The target was an HTH hxlR-type domain-containing protein from Methanobacteriaceae.

Target sequence: MVEKFIIKQCPIELTMKLINKKWVIQLIRDMFFGASRFNEFKENKPNLSNKVLSNCLKEMEHNNLIKKIVDEEDSTNIEYKLTEKGLALNKILYELAMFSLNMDVDNEYYSKEDKIQIEKIFRNQLMK

Starting nanobody, numbered sequentially along the chain: QVQLQESGGGLVQPGGSLRLSCAASGFTLRSNFAYWVRQAPEKGLEWVSVILAITGDTYYADSVKGRFTVSRDNAKNTLYLQMNSLKPEDAAQYYCAKYPFFSSTGEGDVRGQGTQVTVSS

This is the structural model for those sequences.
């Protein structure tokens, strides 16, 4: 009997290889909230250069987290969408948000009513 | 300059309707969460409704659900709040605000000067 012994890595370390890079999680979040275009990803991120964003999108595509879609009728109409693999990050993003939302009873960022509404928004967008 | 300007407030009878407008300049309203809050005398700010960036999905406080409708005209860069079946408890100064949800810098909210809604018989 011949069996290959596969060296197993910690599953968290495997995930970190995909997402432990600047902007990756933020861009995936933005895509879950409907962003799909280069200029939409840049909005409200003054420290994100065009070169850095372009490189980040290329790497995410190489890792099969996103796919680039070009309109057949207009080659300037380019969108980036989550793949099935990228969509599977939904629960991780949800728990990241819930951790921050609930880390302290009285925090400077959220009232009790804000927490209720923000949780509804994240649940609806990520846990469909 | 980033600016928000509310308008359309006024006096209305209970059960009546009113439409508030919020003209935005200096930023793209579609690319931001935009929301309405209100403040009655001697009370804190109360969240009213939000419209999400890009998708335009809407959320409402329970106290206004079914009576108020938030909407956005991307071409005019303007946010609206249609208020129907108004009640005396809806009387307040109404403010629109943007929330830079996609922001990497954590910039605070920007809001307008507000518009007064008065509901009386």
């Amino acid at each position: 009997m011949v069996e290959k012994f596969i060296i197993k890595q910690c599953p968290i370390e495997l995930t970190m290889k995909l997402i432990n890079k600047k902007w990756v999680i933020q861009l995936i979040r933005d895509m879950f909230f409907g962003a799909s275009r280069f200029n939409e990803f840049k909005e409200n991120k003054p420290n994100l250069s065009n070169k850095v964003l372009s490189n980040c999108l290329k790497e995410m595509e190489h890792n099969n987290l996103i796919k680039k879609i070009v309109d057949e009728e207009d080659s300037t109409n380019i969108e980036y969408k989550l793949t099935e693999k990228g969509l599977a990050l939904n629960k991780i993003l949800y728990e990241l948000a819930m951790f921050s939302l609930n880390m302290d009873v009285d925090n400077e960022y959220y009232s009790k009513e804000d927490k209720i509404q923000i949780e509804k928004i994240f649940r609806n967008q990520l846990m469909k | 300059q980033v600016q928000l300007q509310e308008s359309g407030g006024g006096l209305v009878q209970p059960g009546g309707s009113l439409r508030l407008s919020c003209a935005a300049s200096g930023f793209t309203l579609r690319s931001n969460f935009a929301y309405w809050v209100r403040q009655a005398p001697e009370k804190g700010l109360e969240w009213v409704s939000v419209i999400l960036a890009i998708t335009g999905d809407t959320y409402y406080a329970d106290s206004v659900k079914g009576r108020f409708t938030v909407s956005r005209d991307n071409a005019k860069n303007t946010l609206y709040l249609q208020m129907n079946s108004l009640k005396p408890e809806d009387a307040a100064q109404y403010y629109c605000a943007k929330y830079p949800f996609f922001s990497s810098t954590g910039e605070g909210d920007v809001r307008g000067q507000g518009t007064q809604v008065t509901v009386s018989s």

All structures and changes in binding described here were computed, and none was measured in the lab.

In round 1, the binder's CDR3 received Tyr99Ile, and the variant ranked about level with the start. Tyr99 had only grazed the target's Tyr110, and isoleucine found no steady partner. Nearby, binder Pro100 gained a contact with target Asn44, while binder Phe101 lost one with target Phe122. The tyrosine ring seemed to contribute little, and the starting design was retained.

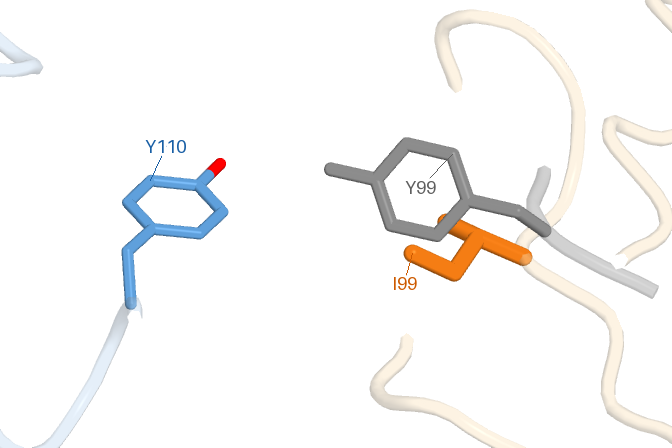
Tyr99Ile beside target Tyr110, with the old side chain in gray, the new one in orange and the target in blue. Each close-up shows one of several predicted models, with close polar atoms joined by dashes; the discussion ignores those that don't recur across predictions.

Round 2 paired Ile54Leu with Tyr59Gly in CDR2, which was predicted to diminish binding. Ile54 had rested against target Gly34 and Glu40, while Tyr59 had lain on target Ile121 and Asn124 and hydrogen-bonded to Gln125. The variant could not be placed reliably on the target, so its contacts were unknown. Glycine removed both the ring and the hydroxyl, a plausible cost, but the effects of the two changes could not be separated.

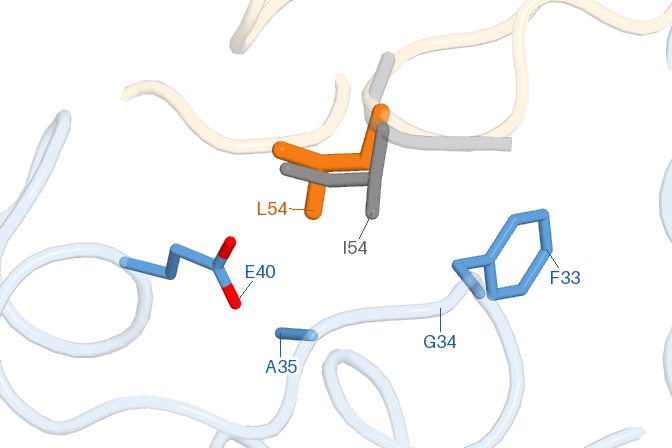
Ile54Leu with target Phe33, Gly34, Ala35 and Glu40.

Phe101Leu, in CDR3, ranked higher in round 3. The phenylalanine had touched target Arg29, Phe33 and Phe122; leucine kept Phe122 and exchanged the other two for Ile118. Elsewhere, binder Asn32 gained a hydrogen bond to target Glu43, and the binder's framework residue Trp47 met target Glu113. The smaller, branched side chain may have fitted the hydrophobic face of the target helix better, letting its neighbors settle. This variant became the best design so far.

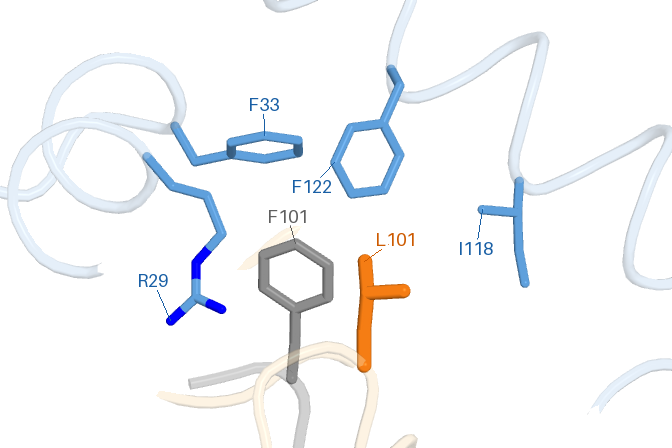
Phe101Leu among target Arg29, Phe33, Ile118 and Phe122.

Round 4 added Ile54Leu and Thr55Phe to that design, a CDR2 combination computed to be strongly unfavorable. Ile54 had contacted target Gly34 and Glu40, with Thr55 just brushing target Phe33 and Gly34. No dependable binding arrangement emerged for the variant. Altered branching next to a bulky new ring may have crowded this close approach to the target, although neither change was tested alone.

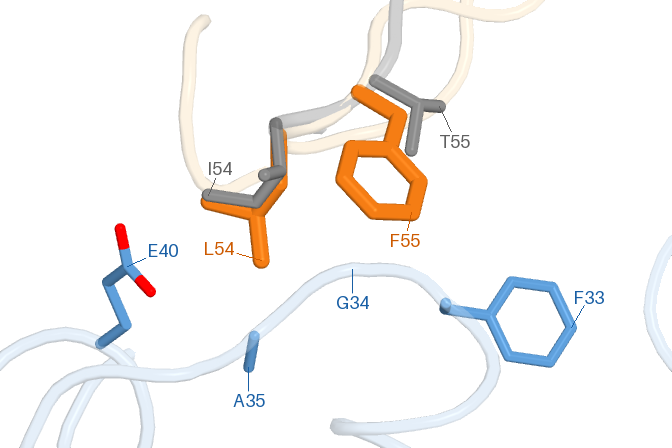
Ile54Leu and Thr55Phe near target Phe33, Gly34, Ala35 and Glu40.

In round 5, the CDR3 change Ser104Trp ranked lower than the best design so far. Serine had sat against target Trp23, whereas the much larger tryptophan held no consistent contact. The hydrogen bond between binder Asn32 and target Glu43 also disappeared. The site probably had room only for a small residue, so the added hydrophobic surface went unused.

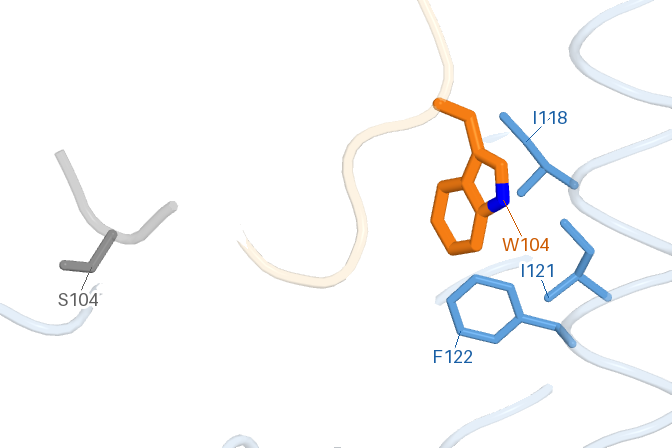
Ser104Trp with target Ile118, Ile121 and Phe122, the old binder superimposed on the new pose.

Round 6 combined Ile54Val in CDR2 with Ser103Gly in CDR3 and was predicted to diminish binding sharply. Beforehand, Ile54 had leaned on target Gly34 and Glu40, and Ser103 had made only marginal contact with target Asn44. The new complex was too uncertain to interpret. Valine may have been too short to maintain the packing, or glycine may have loosened CDR3, but the pair did not distinguish these possibilities.

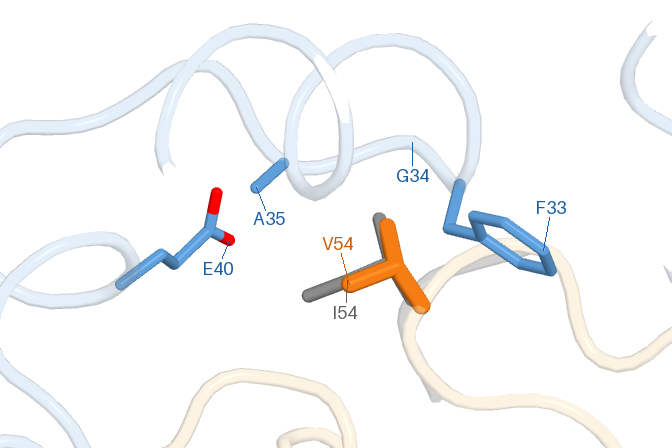
Ile54Val with target Phe33, Gly34, Ala35 and Glu40.

Ser31Leu in CDR1 and Ala53Pro in CDR2 came together in round 7 and were computed to be favorable. Both positions kept their partners: residue 31 still lay against target Glu43, and residue 53 still skimmed target Phe33. The gains appeared elsewhere, as binder Ile54 reached target Ala35 and binder Tyr59 formed a hydrogen bond to target Asn124. Leucine may have covered more of the glutamate's carbon chain, and proline may have stiffened CDR2 in a useful shape. Neither could be credited alone, and both were carried forward alongside Phe101Leu.

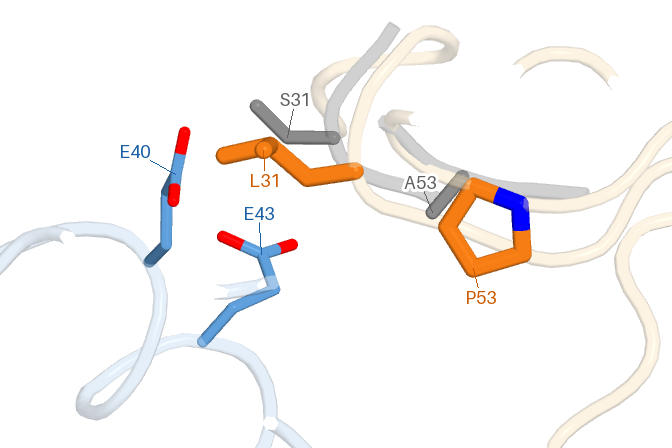
Ser31Leu and Ala53Pro with target Glu40 and Glu43.

Round 8 introduced Thr55Ile and Tyr59Arg in CDR2, and the variant ranked lower. Tyr59 had covered target Lys120, Ile121 and Asn124, with hydrogen bonds to Asn124 and Gln125. The binder now sat differently: Arg59 formed salt bridges with target Glu113 and Asp114, and residue 55 moved from the fringe of target Phe33 and Gly34 onto the patch the tyrosine had vacated. The new charge pairs apparently did not make up for losing the original arrangement.

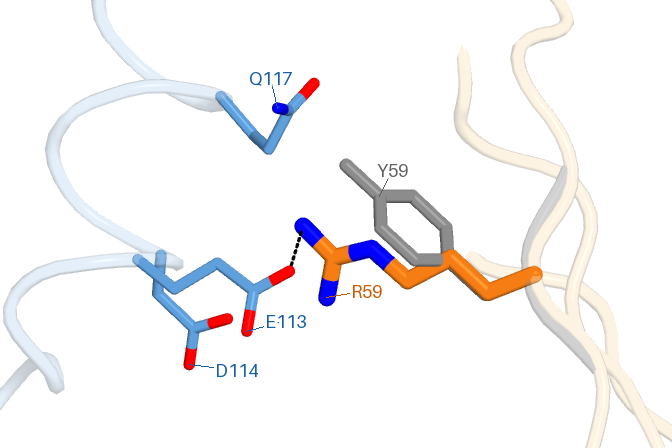
Tyr59Arg with target Glu113, Asp114 and Gln117, the old binder overlaid on the new pose.

In round 9, Phe102Leu in CDR3 was predicted to diminish binding. Like the phenylalanine, leucine touched target Arg29 and Phe33, and it added a backbone hydrogen bond to Arg29. Binder Leu31 also gained contact with target Glu40, and the binder's own Phe33 with target Ile121. These contacts did not explain the decline, though a flat aromatic ring may suit an arginine and a phenylalanine better than an aliphatic group does.

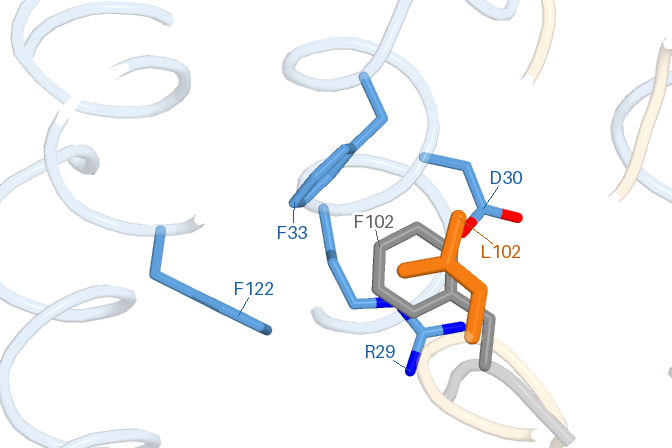
Phe102Leu beside target Arg29, Asp30, Phe33 and Phe122.

Round 10 made the single CDR2 change Tyr59His, which ranked far lower. Histidine stayed against target Ile121 and Asn124 but lost the contact with Lys120 and the hydrogen bonds to Asn124 and Gln125. The losses spread, with binder Trp47 parting from target Glu113 and binder Leu101 from target Ile118. Tyrosine's longer reach and hydroxyl therefore seemed to help seat the binder along this helix, consistent with the lower ranks of the variants carrying glycine or arginine here.

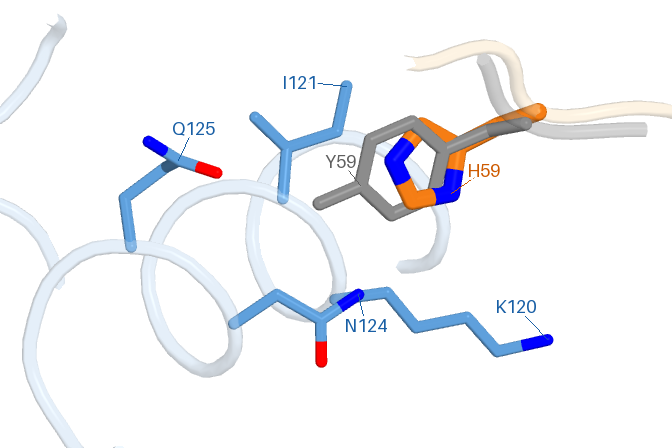
Tyr59His with target Lys120, Ile121, Asn124 and Gln125.

Phe102Ile, in round 11, was computed to be unfavorable. Isoleucine behaved much as leucine had, retaining target Arg29 and Phe33 and adding a backbone hydrogen bond to Arg29. Binder Leu31 picked up target Glu40, and binder Ser103 and Thr105 met target Asn44. However, binder Trp47 lost target Glu113, and binder Ile54 lost target Glu40. The result suggested that hydrophobicity alone was not enough at position 102.

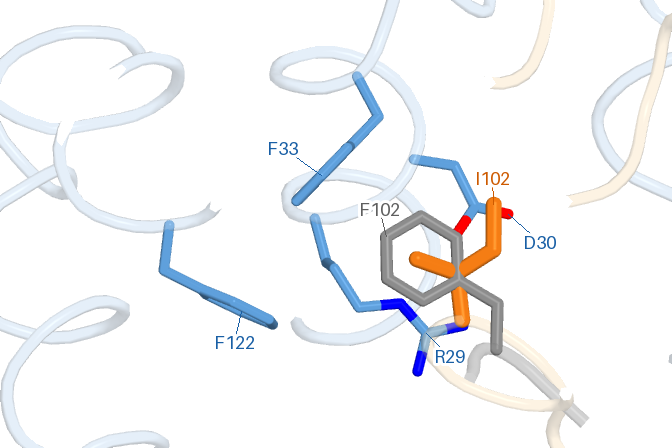
Phe102Ile beside target Arg29, Asp30, Phe33 and Phe122.

Round 12 placed a charge at the same position with Phe102Arg, and the design ranked lower. Arginine left target Arg29 and Phe33 to form a salt bridge with Asp30 and a hydrogen bond to the backbone of Glu40, ending up near the target's positively charged Lys45. Binder Leu31 gained contact with target Glu40 as binder Ile54 lost it. Charge repulsion and the missing aromatic packing may have outweighed the salt bridge, and Phe102 stayed.

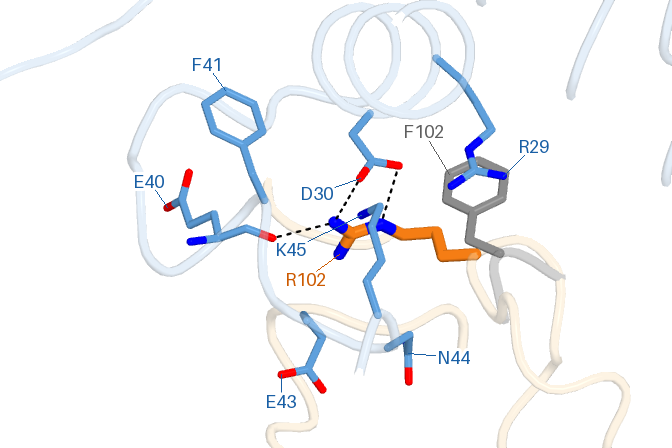
Phe102Arg among target residues including Arg29, Asp30, Glu40 and Lys45.

In round 13, Thr55Asp in CDR2 left predicted binding essentially unchanged. Aspartate, like threonine, only grazed target Phe33 and Gly34, and it came within faint reach of target Lys128 without forming a salt bridge. This peripheral position appeared to tolerate another small polar residue. The change was not kept.

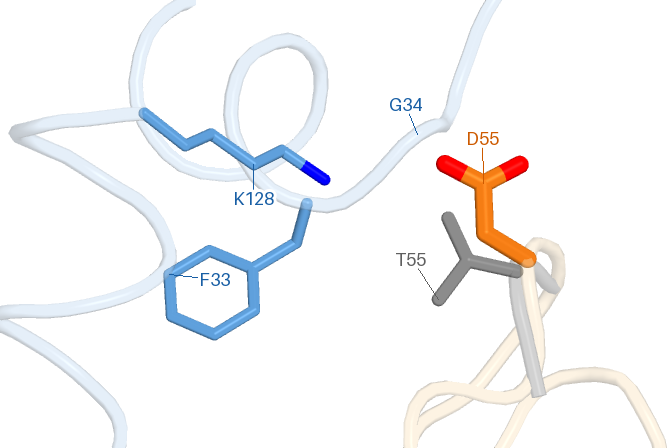
Thr55Asp near target Phe33, Gly34 and Lys128.

Round 14 tested Tyr99Leu in CDR3, which was predicted to boost binding. In the best design so far, Tyr99 had rested on target Ile118, whereas leucine made no lasting target contact. Binder Leu101 gained a contact with target Tyr110, and binder Tyr59 lost its hydrogen bond to target Asn124. The benefit was presumably indirect, perhaps from giving Leu101 more room. Isoleucine at position 99 had been neutral while Phe101 was present, so side-chain shape or the intervening changes may have mattered. Leu99 was carried forward.

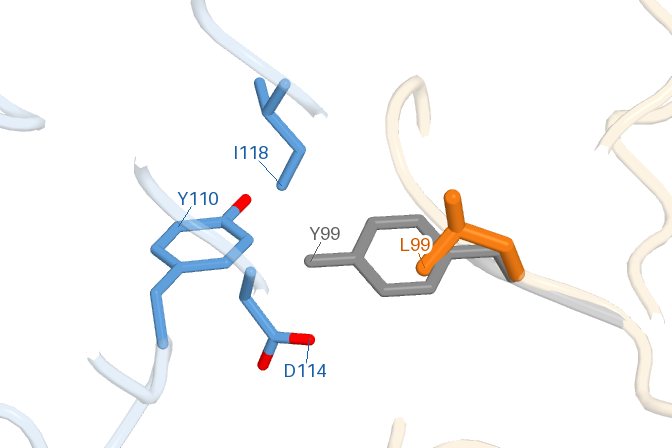
Tyr99Leu with target Tyr110, Asp114 and Ile118.

With Asp57Gly in CDR2, the round 15 variant ranked about the same as the best design so far. Glycine gave up the aspartate's hydrogen bond to target Gln125, and binder Leu52 lost contact with target Phe33 and Ile121. The contacts did not reveal why these losses cost so little. Asp57 was retained.

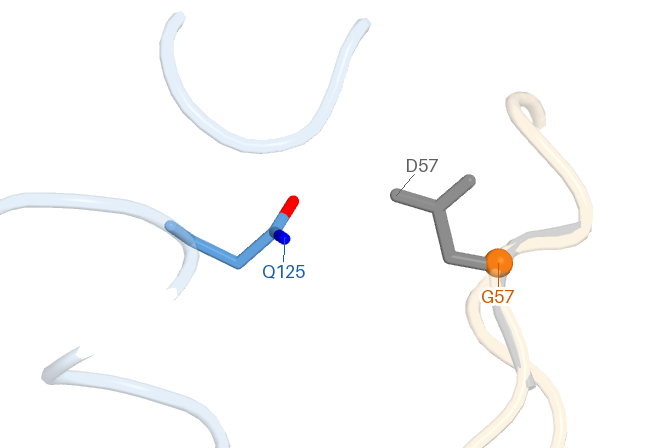
Asp57Gly beside target Gln125.

The best design overall came from round 14. It carried Ser31Leu, Ala53Pro, Tyr99Leu and Phe101Leu, ranked far higher than the start, and had a confidently predicted interface.

Final sequence: QVQLQESGGGLVQPGGSLRLSCAASGFTLRLNFAYWVRQAPEKGLEWVSVILPITGDTYYADSVKGRFTVSRDNAKNTLYLQMNSLKPEDAAQYYCAKLPLFSSTGEGDVRGQGTQVTVSS

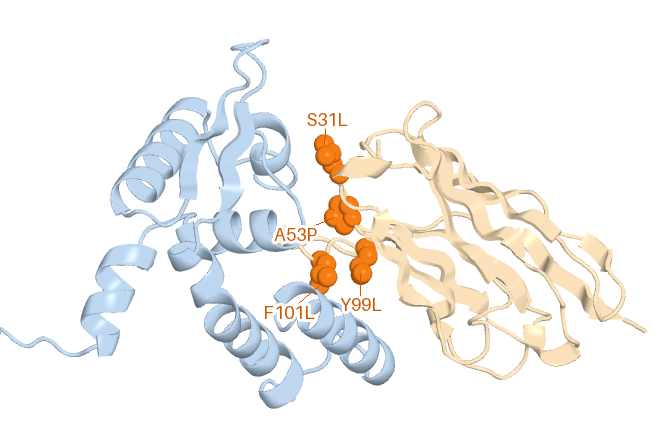
The final complex, with the target in pale blue, the binder in pale orange and side chains that differ from the start as orange spheres.

Taken together, the predictions favored a binder that covered the target helix from Glu113 to Gln125 with aromatic and aliphatic side chains, supplied by Trp47, Leu52, Tyr59 and Leu101. Binder position 59 did best as tyrosine, which could both pack and hydrogen-bond. Neighboring CDR3 positions had opposite preferences: leucine ranked above phenylalanine at 101, against target Ile118 and Phe122, while phenylalanine ranked above every replacement tried at 102, against target Arg29 and Phe33.

A more polar stretch of the target, from Glu40 to Pro46, was met by the binder's Arg30 through a salt bridge, by Asn32 and a small Ser104 through hydrogen bonds, and by Leu31, Ile54 and Thr105 through packing. The predictions also favored Leu31 and Pro53 as a pair, and leucine at 99. They supported keeping Ile54, although it was only ever replaced alongside another change. They weighed against a bulky residue at 104, and against trading the aromatic rings at 59 or 102 for charged side chains, even where new salt bridges formed.